# Designing a minibinder against a fungal profilin

What does a small helical protein need in order to hold on to a profilin? Our target comes from the fungal order Hypocreales, and profilins are best known as small proteins that bind actin. The sequence shown may be one domain of the protein.

Target: MSLVSTGHIAKGAIISAAGDSVWATSTDLQIKPEEMKAIAAIVNGDAAAKDKAFADGLFVGGERYVMARAEERSIYARSKRDGVAIAKTKQAIVIGLHGEAQVAGNASSTVESLADYLISQSY

Our starting design is a minibinder of 69 residues.

Starting design: SMMKNLSEREKELYKLFVDFLRKEKKKGKITSEELKNYAEFFYLLIVAIRDDKEFIEKMIKYFKEELKQ

In silico complex, binder last:
Amino acid sequence: MSLVSTGHIAKGAIISAAGDSVWATSTDLQIKPEEMKAIAAIVNGDAAAKDKAFADGLFVGGERYVMARAEERSIYARSKRDGVAIAKTKQAIVIGLHGEAQVAGNASSTVESLADYLISQSY
Amino acid sequence: SMMKNLSEREKELYKLFVDFLRKEKKKGKITSEELKNYAEFFYLLIVAIRDDKEFIEKMIKYFKEELKQ
Repeated sequence: MSLVSTGHIAKGAIISAAGDSVWATSTDLQIKPEEMKAIAAIVNGDAAAKDKAFADGLFVGGERYVMARAEERSIYARSKRDGVAIAKTKQAIVIGLHGEAQVAGNASSTVESLADYLISQSY
Repeated sequence: SMMKNLSEREKELYKLFVDFLRKEKKKGKITSEELKNYAEFFYLLIVAIRDDKEFIEKMIKYFKEELKQ
């Protein structure tokens, strides 16, 4: 007897680079419009948005994450043993959430590799 | 790694990508857990860009070439 859900993907979303449209998202993940705008502003280089996120936190799906890093096109933030990794491409922002069952570095490398692939294809 | 609600071309793309991941795993470049994570996120990517059928076909072509070595 298995207690593990079958057939589900890891929690994540892909949104427009402008942060104004959800292109795909996991079941039970609802990223709010204001959350998408904050994410987009940071990864598009808005210093005030970045400073606000470091001061107040980054909200994703209604949950508050403490900023750990914000680099050129990426964000890493944490809430206890959970985390969110974000990477921007030309047309999209890739968002991956990991829970306590996953290694944080694994989620970050997955999101960044997908973003790099999309960039290599001018996406 | 559910393939529900994928079109025939989307299923083909997903299978090509998984085959690519298996090849990378055999080379020792990724672990089994990384393969699972990449496959799950690639499914999400397909759903995200499914309206761009030209790009779907571009990716199919790309991964077919990658698998030929």

How does it sit? In the modelled complex, the binder's helix 2 does most of the work. N37, Y38 and F41 lie against the target helix that contains T110. L44, L45, V47 and A48 reach the neighbouring target strands, around G12, I14, W23 and A24, and L45 also touches L118. Helix 3 adds F55, M59, Y62 and F63, which meet Y117, Q121 and Y123 near the end of the target chain. The loop between the two helices brings D52 to Y123.

Every structure and every verdict below is a prediction model's view of the interface, not something measured in a laboratory. Each design is compared with the working design, the best one so far.

## F41N/K58A

What happens when helix 2 trades a large aromatic residue for a small polar one at position 41, while helix 3 trades a charged lysine for alanine at 58?

Result: F41N/K58A is a poorer predicted binder, and the working design stays as it is. Before the change, F41 packs against the target's G96, T110, V111 and L114, while K58 makes only slight contact with Q121. Afterwards the model finds no arrangement it trusts. Polar asparagine probably suits the largely nonpolar surroundings of position 41 badly, though the pair cannot be separated.

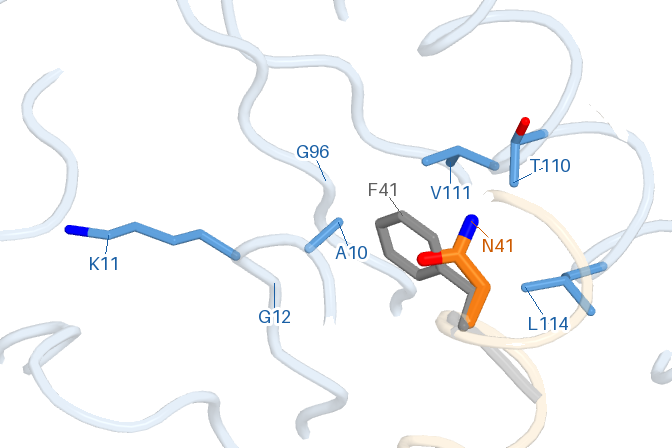
Close-up of F41N laid onto the earlier design's pose, with the old side chain gray, the new one orange and target residues A10, K11, G12, G96, T110, V111 and L114 blue. Only one of the repeated predictions is pictured each time, with dashes for its possible hydrogen bonds; the discussion ignores those that don't recur across predictions.

## F17Y/E40D

Now two gentle substitutions: F17Y adds a hydroxyl to a ring in helix 1, and E40D shortens an acidic side chain in helix 2. Does either matter?

Result: F17Y/E40D is a better predicted binder, and it becomes the working design. Position 17 has no lasting contact with the target before or after. E40 lightly touches H8 and I9; D40 lightly touches A10 instead. Elsewhere, the binder's E34 now packs against N106. These contacts are too modest to explain the gain, and neither substitution can claim it alone.

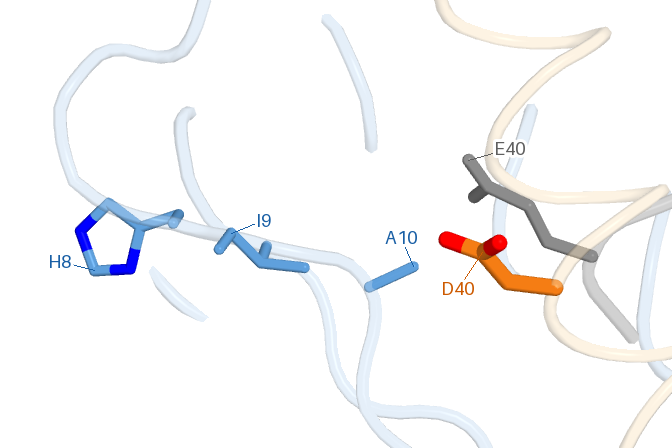
Close-up of E40D with target residues H8, I9 and A10.

## E33V/L45I

Can helix 2 accept valine in place of a charged glutamate at 33, together with isoleucine, an isomer of leucine, at 45?

Result: E33V/L45I is a poorer predicted binder, so the working design is kept. E33 has no steady partner on the target, whereas L45 packs against I14 and L118. With both changes, the predicted pose is no longer dependable. Isoleucine is as nonpolar as leucine but differently branched, so shape may matter at 45; E33V remains a possible contributor.

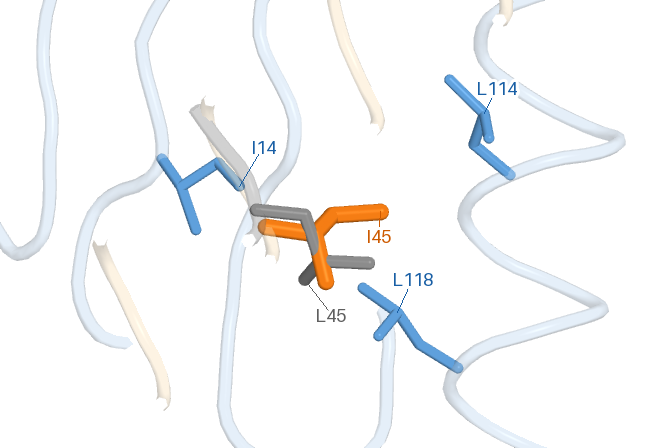
Close-up of L45I with target residues I14, L114 and L118.

## E34H/D52S

Here two acidic residues go at once: E34 in helix 2 becomes histidine, and D52 in the following loop becomes serine. Is the negative charge dispensable?

Result: E34H/D52S is a much poorer predicted binder, and we return to the working design. E34 packs against the target's N106, and D52 hydrogen-bonds to Y123. Neither contact can be traced in the new model, which is unreliable throughout. Losing acidic character may hurt, but the paired change does not tell us at which position.

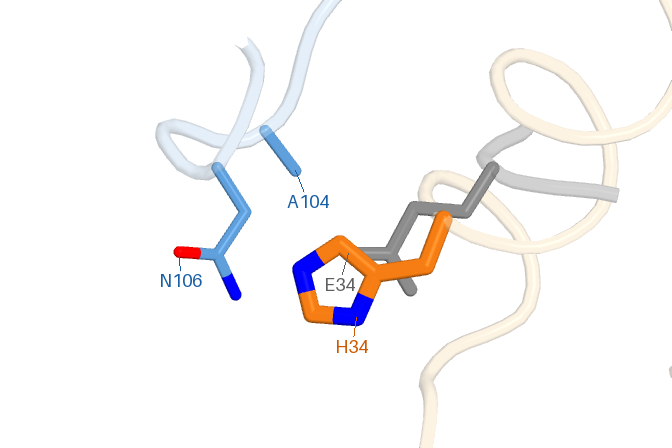
Close-up of E34H with target residues A104 and N106.

## F55S

What if one aromatic residue near the start of helix 3, F55, shrinks to a small polar serine?

Result: F55S is a much poorer predicted binder, and it is not carried forward. F55 packs against Q121 and Y123 on the target; with serine, no trustworthy pose emerges. This is a single substitution, so the predicted loss belongs to it. The likely reason is the loss of a large nonpolar surface.

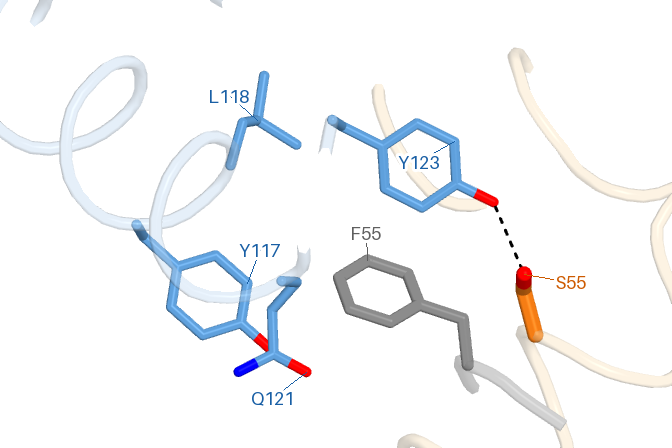
Close-up of F55S with target residues Y117, L118, Q121 and Y123.

## Y38K

Next, helix 2 exchanges an aromatic tyrosine for a long, positively charged lysine at 38. Would you expect the interface to miss the ring?

Result: Y38K is a better predicted binder and becomes the working design. Y38 packs against T110. K38 keeps that contact and adds hydrogen bonds to S109 and S113, including one from its side chain to the backbone of S109. F41 also gains V94, and L44 gains A13 and I14, while D52 loses its hydrogen bond to Y123. A long polar side chain appears well suited to this serine- and threonine-lined stretch.

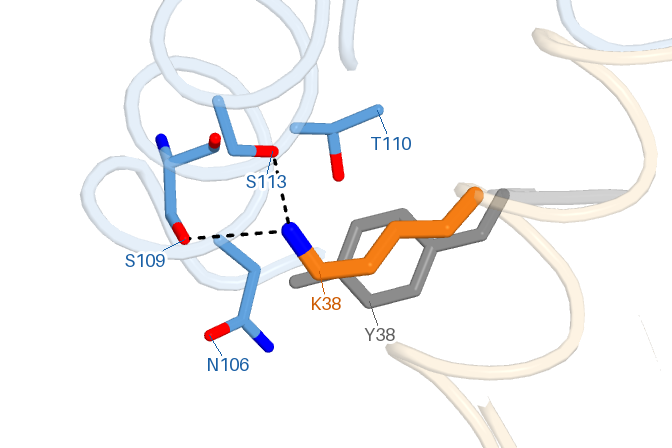
Close-up of Y38K with target residues N106, S109, T110 and S113.

## E33T/E34T

Two neighbouring glutamates at the start of helix 2 both become threonine. Can smaller, uncharged side chains serve as well?

Result: E33T/E34T is a poorer predicted binder, and the working design remains. Locally, this is a puzzle. T33 now grazes N106, and T34 keeps E34's packing on N106 while adding a hydrogen bond. D52 and K58 also gain hydrogen bonds, to Y123 and Q121. Yet K38 loses its bonds to S109, and I49 loses its packing on W23. Those distant losses may outweigh the local gains.

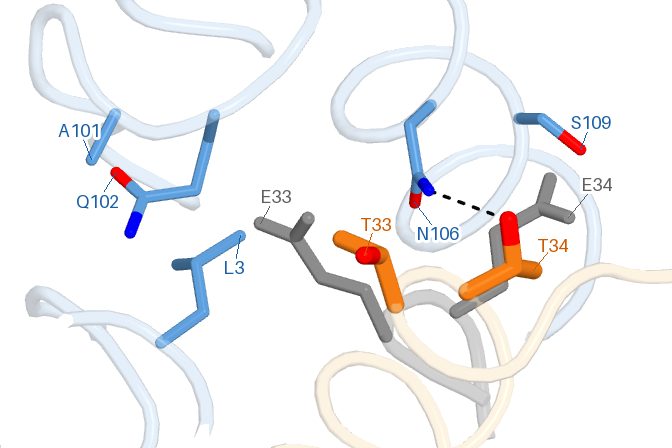
Close-up of E33T and E34T with target residues L3, A101, Q102, N106 and S109.

## L45Y

Position 45 in helix 2 returns, this time alone. What does a bulky aromatic residue with a hydroxyl do where leucine was?

Result: L45Y is a much poorer predicted binder, and the substitution is dropped. L45 packs against I14, L114 and L118, a wholly nonpolar group on the target. Y45 gives no dependable pose, so its new contacts cannot be read. Its greater size or its polar hydroxyl probably fits poorly among these residues.

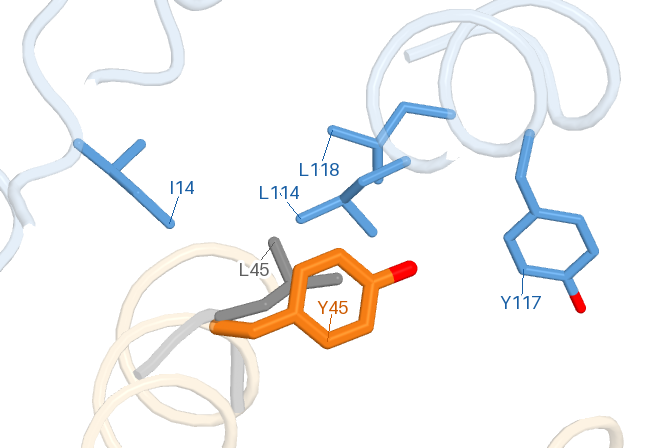
Close-up of L45Y with target residues I14, L114, Y117 and L118.

## K38M/F55T

Suppose K38 keeps its length but loses its charge, becoming methionine, while F55 in helix 3 becomes threonine. Which matters more, the charge or the ring?

Result: K38M/F55T is a much poorer predicted binder, and the working design holds. K38's hydrogen bonds to S109 and S113 disappear, leaving M38 with only a light touch on T110. F55 had packed against L118, Q121 and Y123; T55 has no steady contact. New packing of K36 on G7 and a D52 bond to Y123 do not compensate. Both positions lose contact, so the question stays open.

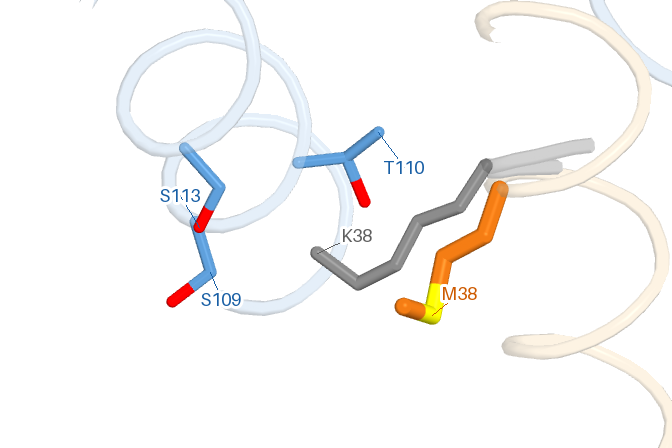
Close-up of K38M with target residues S109, T110 and S113.

## D40M/F41Y

Two adjacent helix 2 residues change together: acidic D40 becomes nonpolar methionine, and F41 gains a hydroxyl as tyrosine. Is that a small adjustment?

Result: D40M/F41Y is a poorer predicted binder, so the working design is unchanged. The binder shifts its pose. D40 touches I9 and A10, while M40 keeps only A10. F41 spans A10, G12, V94, I95, G96 and T110, but Y41 keeps just G96 and T110. K38 also loses its contacts with S109 and T110, despite new contacts from L45, D52 and K58. The added hydroxyl may sit badly in nonpolar surroundings, but M40 could equally drive the shift.

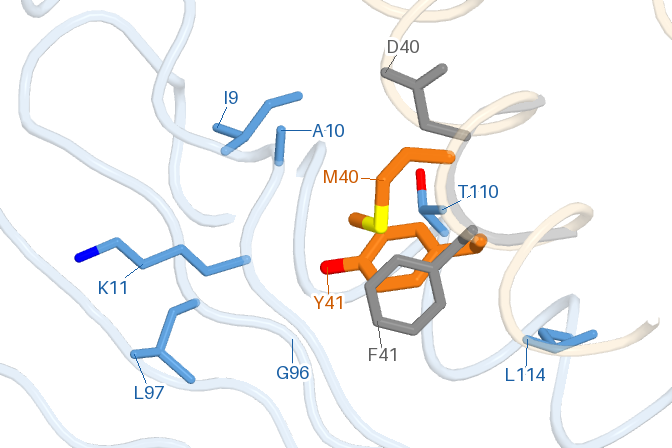
Close-up of D40M and F41Y with target residues I9, A10, K11, G96, L97, T110 and L114.

## L44T

What becomes of helix 2 when leucine at 44 gives way to the smaller, more polar threonine?

Result: L44T is a much poorer predicted binder, and it is set aside. L44 packs against G12, A13, I14, A24 and T25, spread over two strands of the target. With threonine, the model offers no pose worth trusting. As the only change, L44T carries the predicted loss, most likely because it gives up nonpolar bulk.

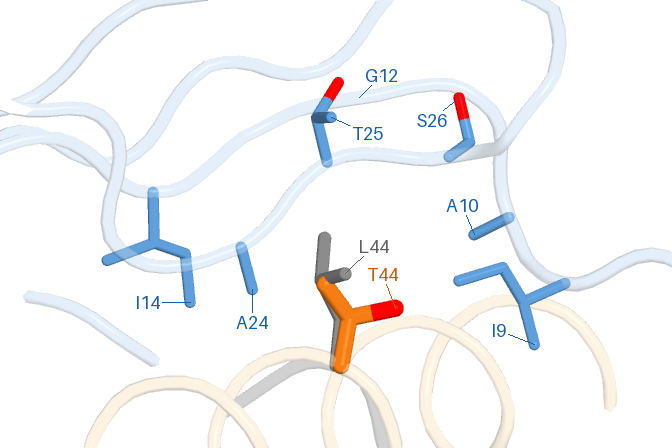
Close-up of L44T laid onto the earlier design's pose, with target residues I9, A10, G12, I14, A24, T25 and S26.

## F41L

Position 41 in helix 2 is tested alone now. Leucine is still nonpolar, but smaller than phenylalanine and without a ring. Is that enough?

Result: F41L is a better predicted binder, and it becomes the working design. F41 reaches A10, G12, V94, I95, G96 and T110. L41 touches fewer residues, keeping V94 and T110 and adding V111 and L114. K38 loses its hydrogen bond to the S109 side chain. So a longer list of contacts is not automatically better; a compact nonpolar side chain seems to suit this site.

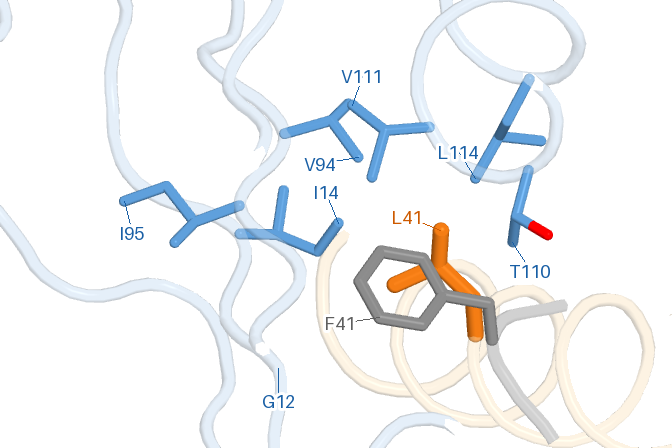
Close-up of F41L with target residues G12, I14, V94, I95, T110, V111 and L114.

## E33N/D40R

At two helix 2 positions negative charge is removed: E33 becomes neutral asparagine, and D40 becomes positively charged arginine. Does it matter at the edge of the interface?

Result: E33N/D40R is a much poorer predicted binder, and the working design stays. Neither E33 nor D40 has a steady contact with the target beforehand, and no reliable pose appears afterwards. The contacts therefore do not explain the size of the drop. The change in charge is a possible cause, but the two positions cannot be told apart.

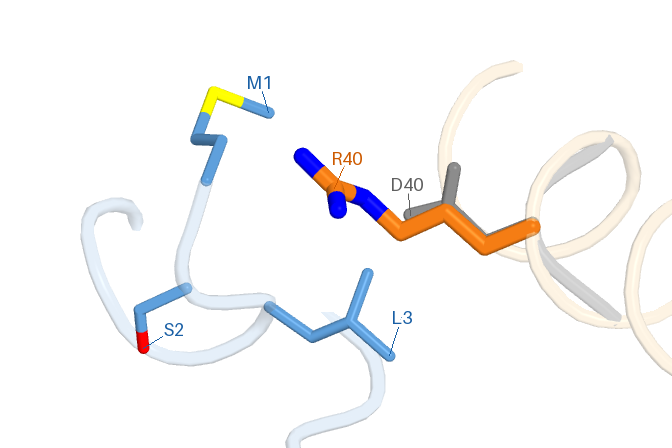
Close-up of D40R laid onto the earlier design's pose, with target residues M1, S2 and L3.

## F55I

Serine at 55 removed both the size and the nonpolar character. What if isoleucine keeps the side chain nonpolar and fairly large, and only the ring goes?

Result: F55I is a much poorer predicted binder, and it is not adopted. F55 packs against L118, Q121 and Y123. I55 keeps the last two but loses L118, even as D52 gains a hydrogen bond to Y123. With a single substitution to blame, the aromatic ring itself, or its larger surface, appears to matter here.

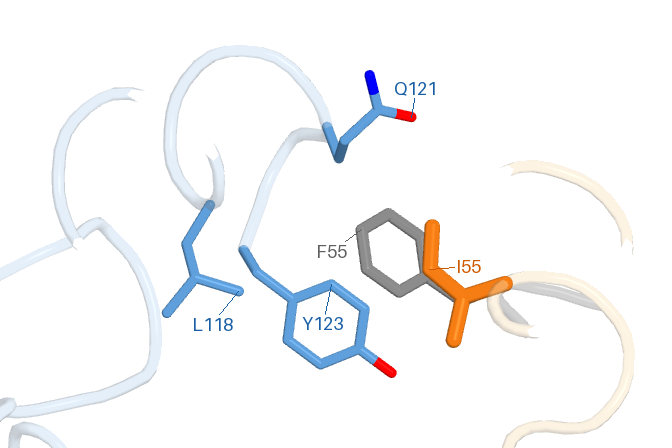
Close-up of F55I with target residues L118, Q121 and Y123.

## K38W/L45F

Can helix 2 take two large aromatic residues, tryptophan for lysine at 38 and phenylalanine for leucine at 45?

Result: K38W/L45F is a much poorer predicted binder, so nothing is carried forward. K38 hydrogen-bonds to the S109 backbone and to S113 and packs against T110; L45 packs against L114 and L118. No confident set of contacts replaces them. Extra bulk is a plausible problem at both positions, and tryptophan also lacks lysine's charge, but the pair hides their separate effects.

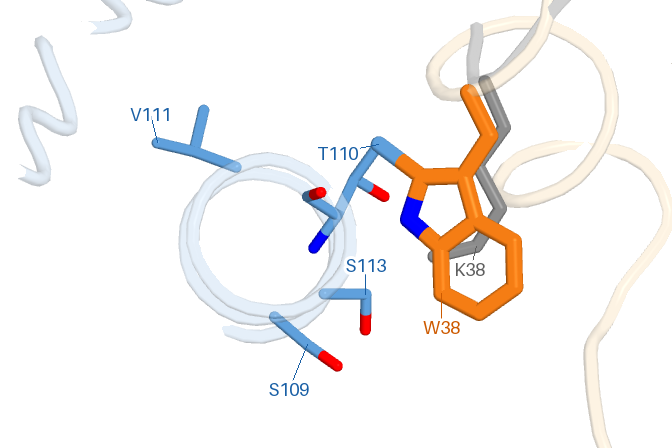
Close-up of K38W with target residues S109, T110, V111 and S113.

## V47E

Valine 47, further along helix 2, becomes a charged glutamate. Should a nonpolar contact tolerate that?

Result: V47E is about as good a predicted binder as before, and the working design does not change. V47 packs against A24. E47 only brushes W23 and A24, and I49 loses its packing on W23. The near-equal outcome suggests that this contact contributes little, or that something unseen offsets its loss.

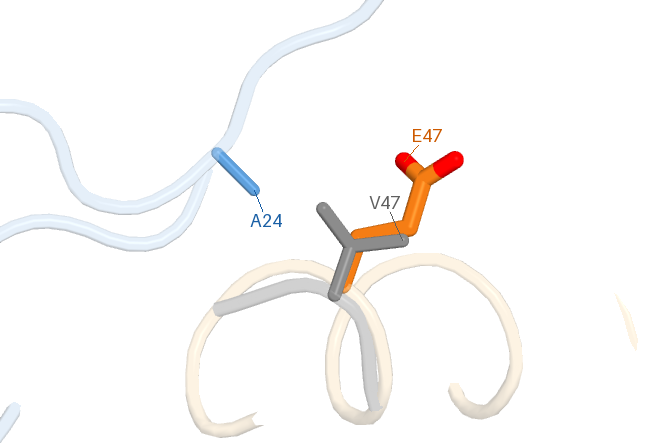
Close-up of V47E with target residue A24.

## N37L/D52E

Next, N37 in helix 2 swaps its polar amide for nonpolar leucine, while D52 in the loop lengthens to glutamate, keeping its charge. What is at stake?

Result: N37L/D52E is a much poorer predicted binder, and the working design is retained. N37 packs against I9 and hydrogen-bonds to Q102, whereas D52 only lightly touches Y123. The new model has no dependable pose. Leucine's side chain cannot make that hydrogen bond, which may account for part of the loss; the share due to D52E is unknown.

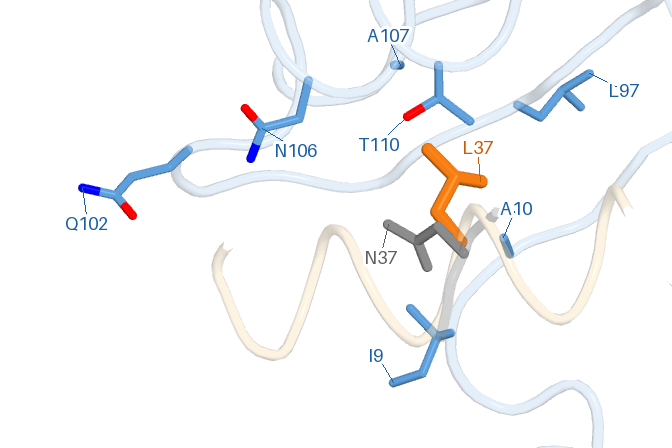
Close-up of N37L with target residues I9, A10, L97, Q102, N106, A107 and T110.

## I49L/D52N

Two modest changes now: I49 at the end of helix 2 becomes its isomer leucine, and D52 in the loop becomes its uncharged counterpart, asparagine. How much can such close relatives alter?

Result: I49L/D52N is a much poorer predicted binder, and it goes no further. Yet the contacts look intact. L49 packs against W23 and Y123 just as I49 does, and N52 turns a light touch on Y123 into a hydrogen bond. The contacts do not explain this result, and neither substitution can be singled out.

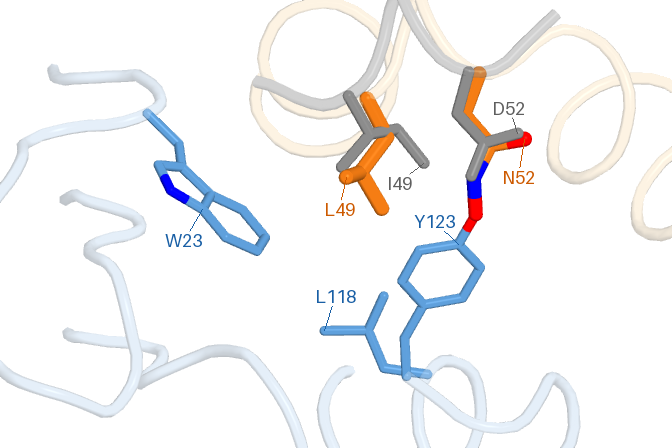
Close-up of I49L and D52N with target residues W23, L118 and Y123.

## M2F/M59Q

Finally, M2 in the flexible start of the binder becomes phenylalanine, and M59 in helix 3 becomes glutamine. Is a polar amide welcome where a nonpolar side chain sat?

Result: M2F/M59Q is a much better predicted binder and becomes the working design. Position 2 has no steady contact with the target in either version. M59 packs against Y117; Q59 packs against both Y117 and Q121 and hydrogen-bonds to both. F42 also gains Y117, and Y62 gains Q121, while I49 loses W23. The polar amide appears to suit its polar neighbours, though M2F came along and its share is unknown.

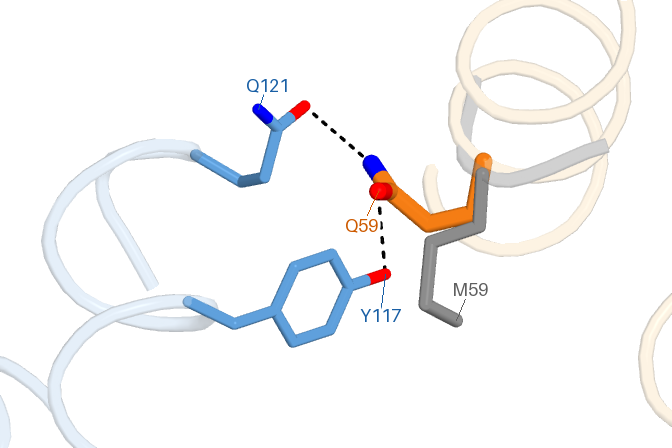
Close-up of M59Q with target residues Y117 and Q121.

## The complete design

The last working design is the best overall, and a much better predicted binder than the start. It carries F17Y, E40D, Y38K, F41L, M2F and M59Q, and its modelled interface is confident.

Final design: SFMKNLSEREKELYKLYVDFLRKEKKKGKITSEELKNKADLFYLLIVAIRDDKEFIEKQIKYFKEELKQ

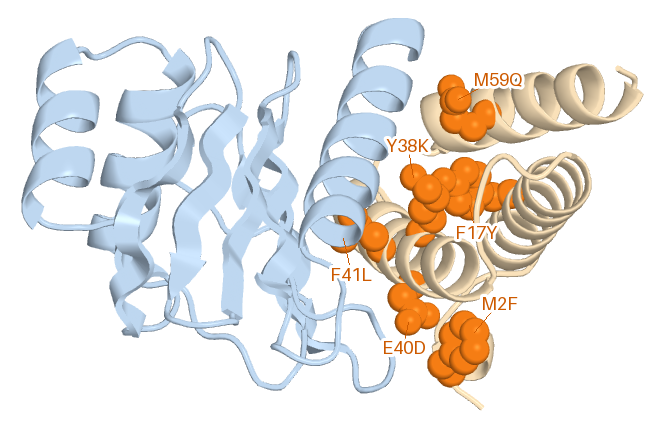
The whole final complex, with the target pale blue, the binder pale orange and the side chains that differ from the start shown as orange spheres.

## What this target wants from a binder

Which positions carry the interface? The predictions favor a nonpolar core on helix 2. Leucine is the best choice seen at 44 and 45: threonine at 44 and tyrosine at 45 each cause a large predicted loss alone, and isoleucine and phenylalanine at 45 also fare poorly, though in pairs. At 41 leucine improves on phenylalanine, while asparagine and tyrosine appear only in poorer pairs.

Beside that core, position 38 favors lysine, which can reach S109, T110 and S113. Lysine beats tyrosine alone; methionine and tryptophan do badly, but always with a second change. N37, with its polar link to Q102, is also best left alone on present evidence, which is a single paired test.

On helix 3, position 55 calls for phenylalanine. Serine and isoleucine each fail badly by themselves, and threonine does so in a pair. At 59, glutamine looks attractive because it can engage both Y117 and Q121, with the reservation that it arrived with M2F.

What should be avoided? The predictions speak against polar or poorly fitting replacements in the leucine core and against losing the ring at 55. They also urge caution with the acidic residues at 33, 34, 40 and 52. Most changes there accompany losses, but all were made in pairs, and E40D belongs to a pair that improved. Position 47 is more forgiving.

Finally, count contacts with care. F41L improves with fewer partners, and I49L/D52N declines with its partners intact. A contact list suggests reasons; it does not settle them, and only an experiment can show whether any of these designs binds.